# Reshaping a nanobody against an acyl carrier protein

The surface our binder covers is a helical face with small polar and hydrophobic side chains, bordered by acidic loops and a short strand. It belongs to an acyl carrier protein from Streptosporangiales. All structures and binding effects here are computed, not measured, and may be mistaken.

Target: MSPSEENVTAELMTFVRTRFLDGDPGGELEETSPLLEWGVLDSINSAVLLTFLNERWGDDVDLETIAARDFATVRGIAAMICARSAYPRSATSRSSSATS

Starting nanobody: EVQLVESGGGLVQPGGSLRLSCAASGVTFRPNAMGWFRQAPGKGREFVATHSNEGGGVRTNYADSVKGRFTISRDNAGNSVYLQMNSLRAEDTAVYYCLFGDLDFSPGGYFRQYWGQGTQVTVSS

Folding the sequences together gives this model.
Amino acid sequence: MSPSEENVTAELMTFVRTRFLDGDPGGELEETSPLLEWGVLDSINSAVLLTFLNERWGDDVDLETIAARDFATVRGIAAMICARSAYPRSATSRSSSATS
Amino acid sequence: EVQLVESGGGLVQPGGSLRLSCAASGVTFRPNAMGWFRQAPGKGREFVATHSNEGGGVRTNYADSVKGRFTISRDNAGNSVYLQMNSLRAEDTAVYYCLFGDLDFSPGGYFRQYWGQGTQVTVSS
């Protein structure tokens, strides 16, 4: 079942709040917050986030290479996931024998 | 082509230690993010430890469940990463995967990540 942008956004907001912002006690995170400019997404946090995206949506969406611009906001990340999941054929298959 | 190979897994008793290694081949870049993740049977892949060498020094991060017991390190040549696992518990049983990241934060940059095939760690008496 293809993910809705609203559901993907909600999952990502929760992940960013809990993993990178100590639960966001000040309530400062919005889906348009500039994650790269705030320094929330450094190289460590970006790798953690990419792993979560691949674990959660990697079977449905090809996330091997992602433009850094798509990581600027939670909204942007959600839009990228939903756009890639709308392909007429499975975007998660690379015609390879990749295994976990 | 980039290939990551994990080694050092095995069967160990609770309280024991293992050292996992991850070696990369085919890498023509210096990874700016390296890490270890694990997956227990029937569960999703879980973050364990990451190592970054940006911002004027080494930064490491650990899952709360492994803090004080696990240490991530990297050789200075940059193509190997290690996980020293001490005081192992049954809950640490999983397939452990290494991650190398090539993360370009510039405008027009791209994020790439590479995974190994995994090494089994089993903690059982």

Numbering runs sequentially along each chain, not by an antibody scheme. Substitutions are always in the binder, and each design is built on and compared with the reference, the best design so far.

## Design 1

Q: Could Q to R at position 113, in CDR3, tighten the hold on the target?

A: No, the predicted hold stays similar. Q113 lies against target L50, and the longer arginine also reaches A47, but its charge finds no steady partner. The starting design remains the reference.

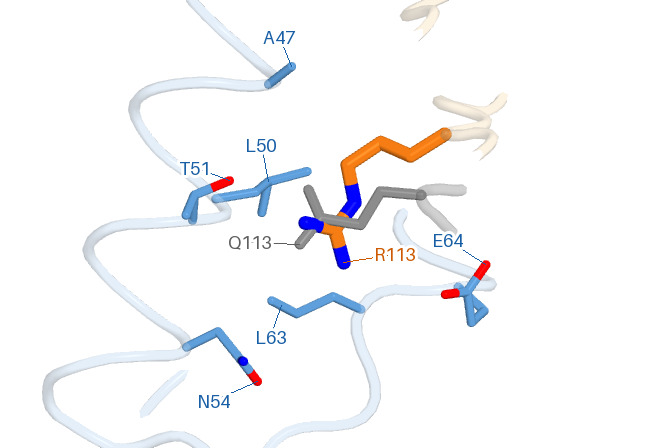
Q to R at 113 near target A47 and L50, with the old side chain gray, the new one orange and target residues blue. Dashes in these pictures mark polar contacts in a single prediction; a bond that most other predictions lack is treated as absent in the text.

## Design 2

Q: Is G to L at position 101, in CDR3, an upgrade?

A: Yes, a predicted upgrade. Glycine makes no lasting contact, whereas leucine meets target A47 and L50, probably burying hydrophobic helix surface. Binder Q113 also gains hydrogen bonds to target N54 and the E64 backbone. This becomes the reference.

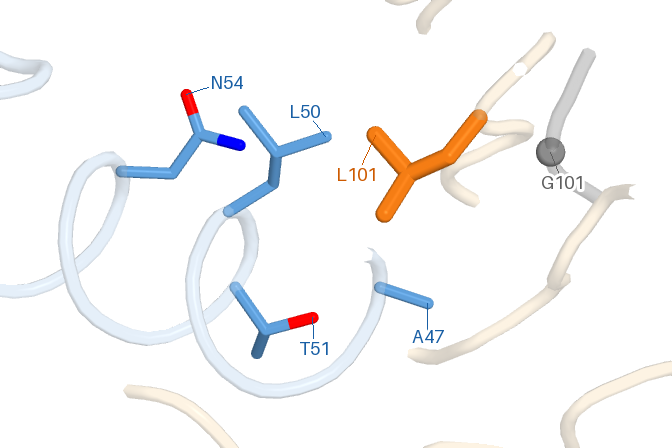
G to L at 101 near target A47 and L50.

## Design 3

Q: Do F to L at position 105 and F to G at position 111, both in CDR3, make a stronger or weaker candidate?

A: Weaker, the prediction suggests. Position 105 keeps target L36 but loses S43 and S46. G111 retains the backbone hydrogen bond to target I66 but gives up L50, A68 and F71. Lost packing is a likely cause, though we cannot apportion the blame.

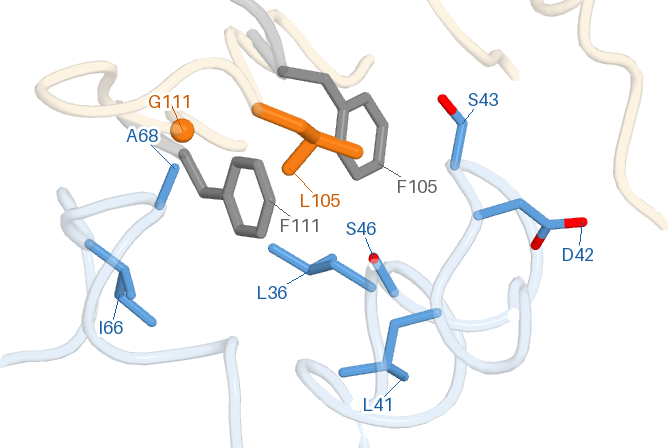
F to L at 105 and F to G at 111 near target L36, S43, I66 and A68.

## Design 4

Q: With S to G at position 52, in CDR2, and L to F at position 103, in CDR3, is binding better or worse?

A: Better than the reference, as modelled. Position 52 largely withdraws from target I44. Where L103 meets only target S43, phenylalanine extends over S46 and A47, small residues that plausibly accommodate a flat ring. Neither substitution is tested alone, and both enter the new reference.

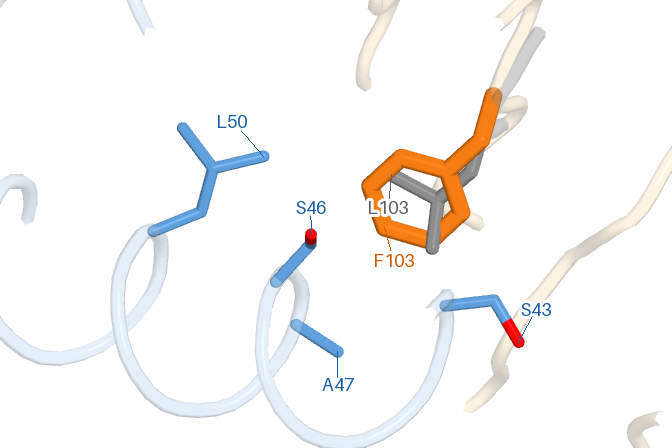
L to F at 103 near target S43, S46 and A47.

## Design 5

Q: Does G to R at position 52 damage binding?

A: It does; predicted binding suffers. Unlike glycine, arginine forms a salt bridge with target D42, hydrogen-bonds to S43 and rests against I44. However, binder E54 loses its hydrogen bonds to S43, so the bulky newcomer may displace more than it contributes. We keep glycine.

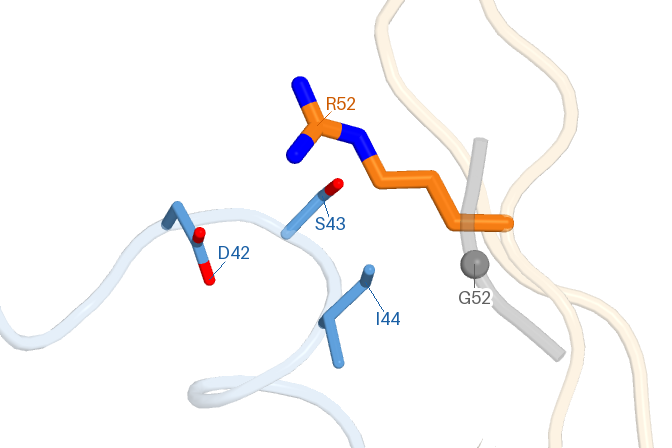
G to R at 52 near target D42, S43 and I44.

## Design 6

Q: May I ask whether N to D at position 32, in CDR1, with F to Y at position 103, is bad news?

A: Yes, very bad news for predicted binding. Position 32 only grazes target S43 either way, while Y103 keeps S43 but loses S46 and A47. The hydroxyl may fit poorly, or the new negative charge may be unwelcome near target D42. Both are dropped.

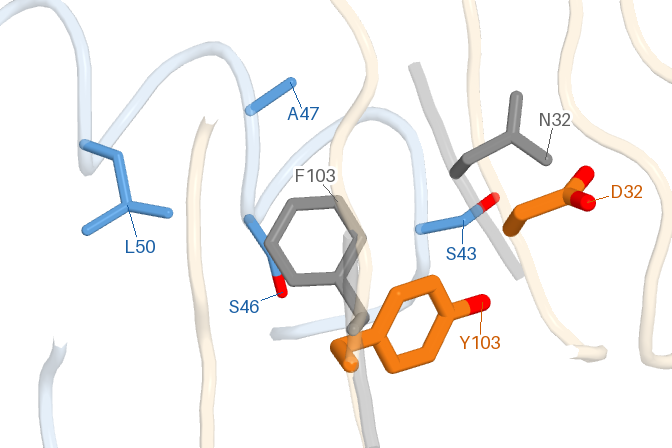
N to D at 32 and F to Y at 103 near target S43, S46 and A47.

## Design 7

Q: Could F to L at position 111 give a tighter hold?

A: No, the computed hold is similar. Leucine preserves the backbone bond to target I66 and the contacts with A68 and F71, so a ring seems unnecessary here. The reference stays.

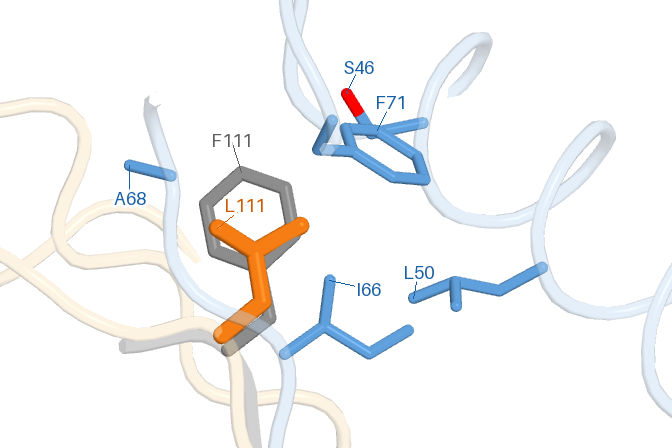
F to L at 111 near target I66, A68 and F71.

## Design 8

Q: Is N to T at position 53, in CDR2, with F to I at position 103, an upgrade?

A: No, a large predicted downgrade. Neither residue at 53 contacts the target steadily. Isoleucine keeps target S43 but loses S46 and A47, suggesting that its branched shape covers the helix poorly, although T53 could act indirectly. Neither is retained.

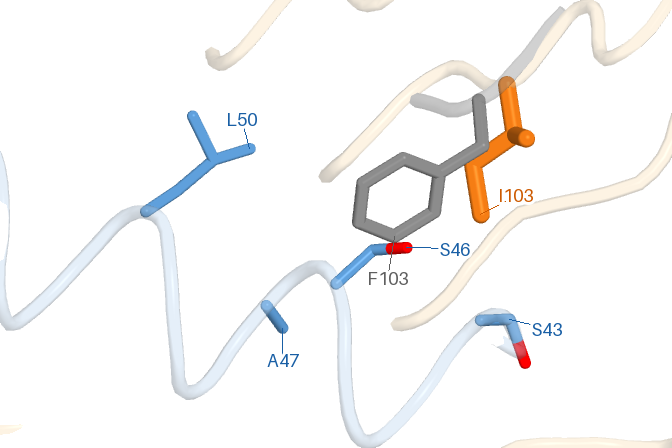
F to I at 103 near target S43, S46 and A47.

## Design 9

Q: Do F to M at position 103 and S to A at position 106, in CDR3, yield a stronger or weaker candidate?

A: Weaker, by prediction. Methionine also meets only target S43, and position 106 loses its faint touch on target A68. A flexible hydrophobic chain may be a poor stand-in for the ring, though its effect is not isolated. The reference stands.

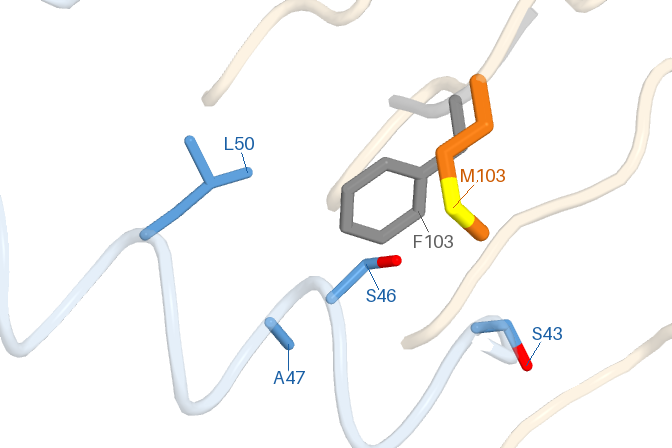
F to M at 103 near target S43, S46 and A47.

## Design 10

Q: Would F to N at position 103 and Y to W at position 110, in CDR3, bind better or worse?

A: Far worse than the reference, in the model. N103 trades the ring's coverage for a hydrogen bond to target S43. Y110 rests on target T65 and A67, but tryptophan merely skims that strand. Either loss could matter, and we discard both substitutions.

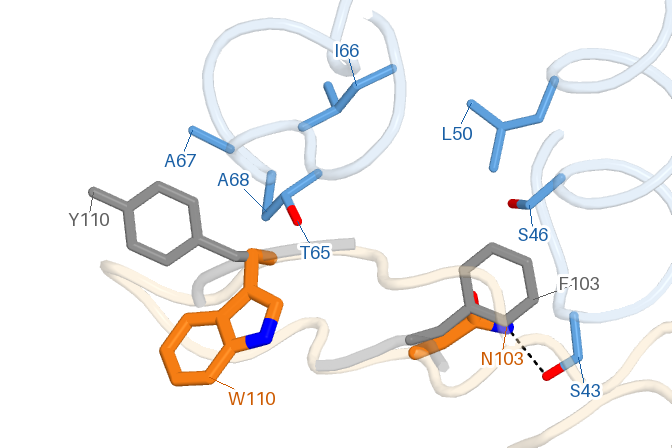
F to N at 103 and Y to W at 110 near target S43, S46, T65 and A67.

## Design 11

Q: Does L to Q at position 101 harm binding?

A: It does; predicted binding suffers greatly. Glutamine keeps target A47 and hydrogen-bonds to S46, but loses L50, and the binder shifts on the target. Since leucine outperforms both glycine and glutamine, hydrophobic bulk seems to be what counts. L101 stays.

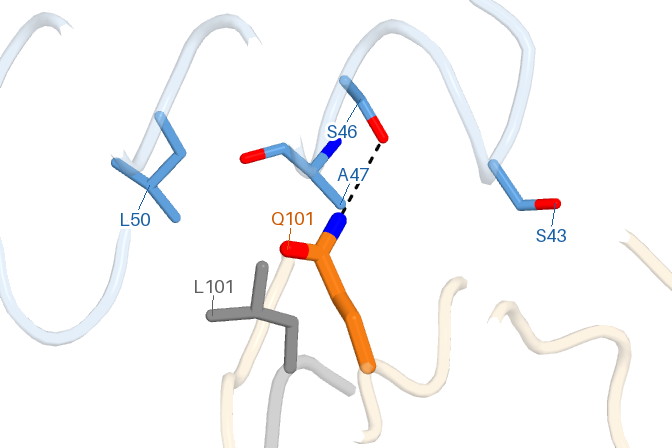
L to Q at 101 near target S46, A47 and L50.

## Design 12

Q: If I may ask, is F to L at position 111, with Q to T at position 113, bad news?

A: No, it is very good news for predicted binding. L111 preserves phenylalanine's contacts. T113 gives up glutamine's hydrogen bonds to target N54 and L63 but keeps the backbone bond to E64. Elsewhere, the backbones of binder N53 and E54 gain bonds to target S43, and E54 no longer sits close to the like-charged D42.

Because L111 alone is neutral in design 7, the gain points to T113, at least alongside leucine. Threonine favors extended backbones and may steady the pairing with the target strand. This becomes the reference.

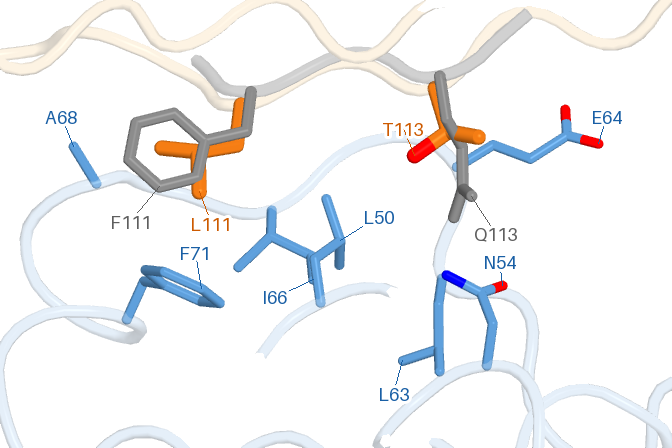
F to L at 111 and Q to T at 113 near target N54, E64, I66 and F71.

## Design 13

Q: Could F to L at position 105, with T to A at position 113, tighten the hold?

A: No, the predicted hold is much looser. F105 now spans target L36, L41, A68 and F71, while leucine reaches only L36 and A68. A113 keeps the E64 backbone bond and adds target L50, yet the binder moves and loses framework contacts with target T51, N54 and E55. Either substitution may be responsible; neither is kept.

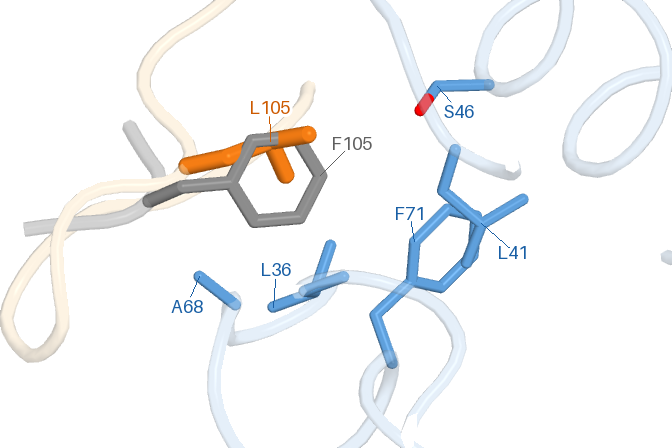
F to L at 105 near target L36, L41, A68 and F71.

## Design 14

Q: Is F to E at position 105, with T to F at position 113, an upgrade?

A: No, a steep computed downgrade. Glutamate scarcely reaches the hydrophobic patch around target L36, an unfavorable setting for a charge. F113 keeps the E64 bond and adds target L50, but the binder again shifts and loses those framework contacts. Their separate effects are unknown, and both are rejected.

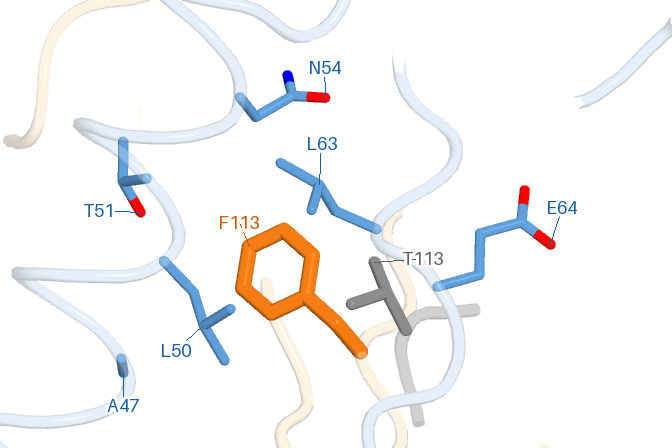
T to F at 113 near target L50, N54 and E64.

## Design 15

Q: Does Y to T at position 110 make a stronger or weaker candidate?

A: Weaker, the model suggests. Threonine keeps target T65 but loses A67, and binder F105 slips from target L41 and F71. Tyrosine may help seat the whole loop along the strand, and it stays.

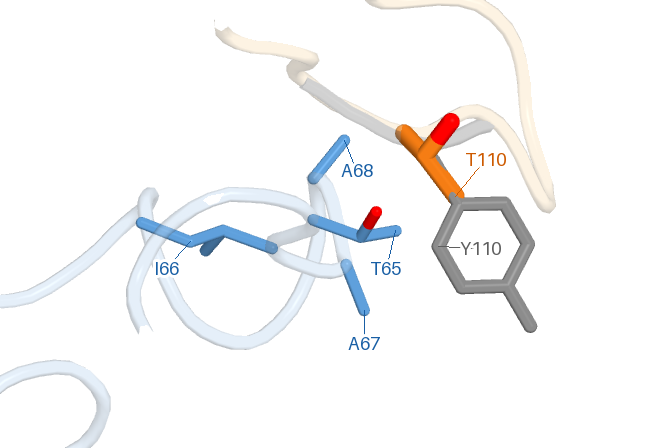
Y to T at 110 near target T65 and A67.

## Design 16

Q: Would V to I at position 58, in CDR2, with F to V at position 103, bind better or worse?

A: Much worse than the reference, as computed. Position 58 loses a marginal contact with target I44. V103 loses target S46 and A47, and the CDR2 backbone bonds to S43 disappear. Valine is probably too short, though I58 may contribute. The reference is unchanged.

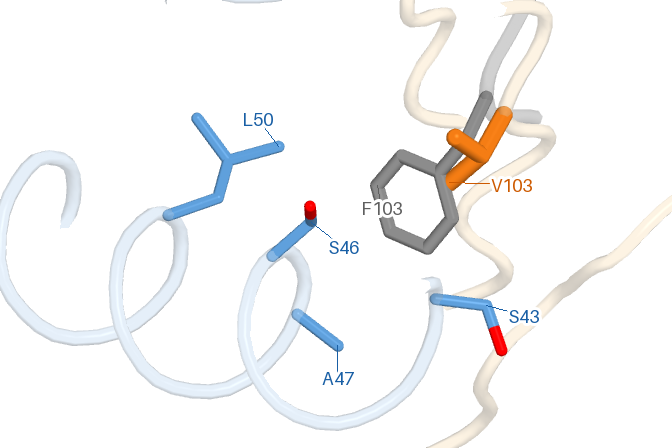
F to V at 103 near target S43, S46 and A47.

## Design 17

Q: Does F to Y at position 105 damage binding?

A: It doesn't; predicted binding is stable. The ring still covers target L36, L41, A68 and F71. Its hydroxyl adds a hydrogen bond to S46, perhaps only repaying the cost of shedding water. We keep phenylalanine.

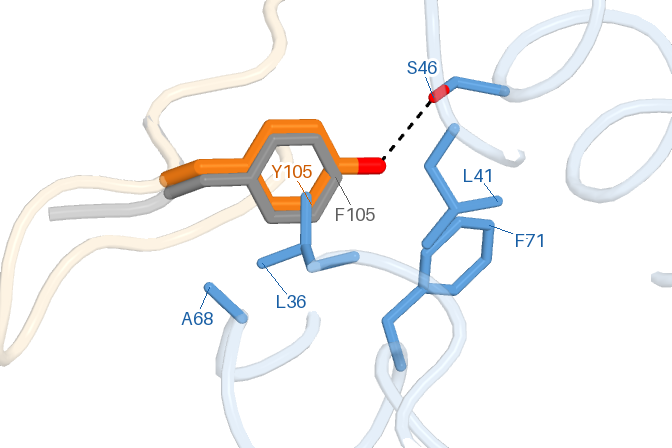
F to Y at 105 near target L36, S46 and F71.

## What this target wants

The best overall is design 12, with a confidently modelled interface and far better predicted binding than the start. It carries G52, L101, F103, L111 and T113.

Final nanobody: EVQLVESGGGLVQPGGSLRLSCAASGVTFRPNAMGWFRQAPGKGREFVATHGNEGGGVRTNYADSVKGRFTISRDNAGNSVYLQMNSLRAEDTAVYYCLFLDFDFSPGGYLRTYWGQGTQVTVSS

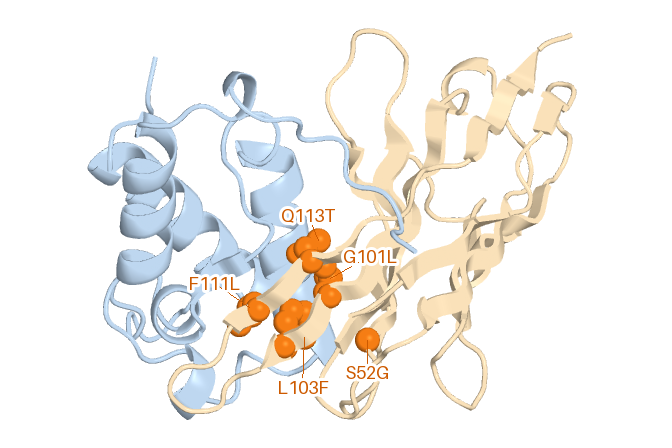
The final complex, with the target pale blue, the binder pale orange and side chains that differ from the start as orange spheres.

The predictions favor a hydrophobic CDR3 laid across the target helix: L101 on target A47 and L50, and F103 over S43, S46 and A47. Every replacement of F103 narrows that coverage and fares worse, though always alongside another substitution. Position 105 suits F or Y against target L36, L41, A68 and F71.

Along the target strand, binder positions 109, 111 and 113 make backbone bonds to A68, I66 and E64. The favored side chains are Y at 110, L or F at 111, and T at 113, tested with L111. Framework F37 and F47 support the interface around target T51 and E55.

The predictions discourage arginine at 52, glutamine at 101 and shrinking the rings at 103, 105 or 110. Above all, they caution against giving up well-fitted hydrophobic contact for an extra hydrogen bond, or assuming that a new salt bridge will help.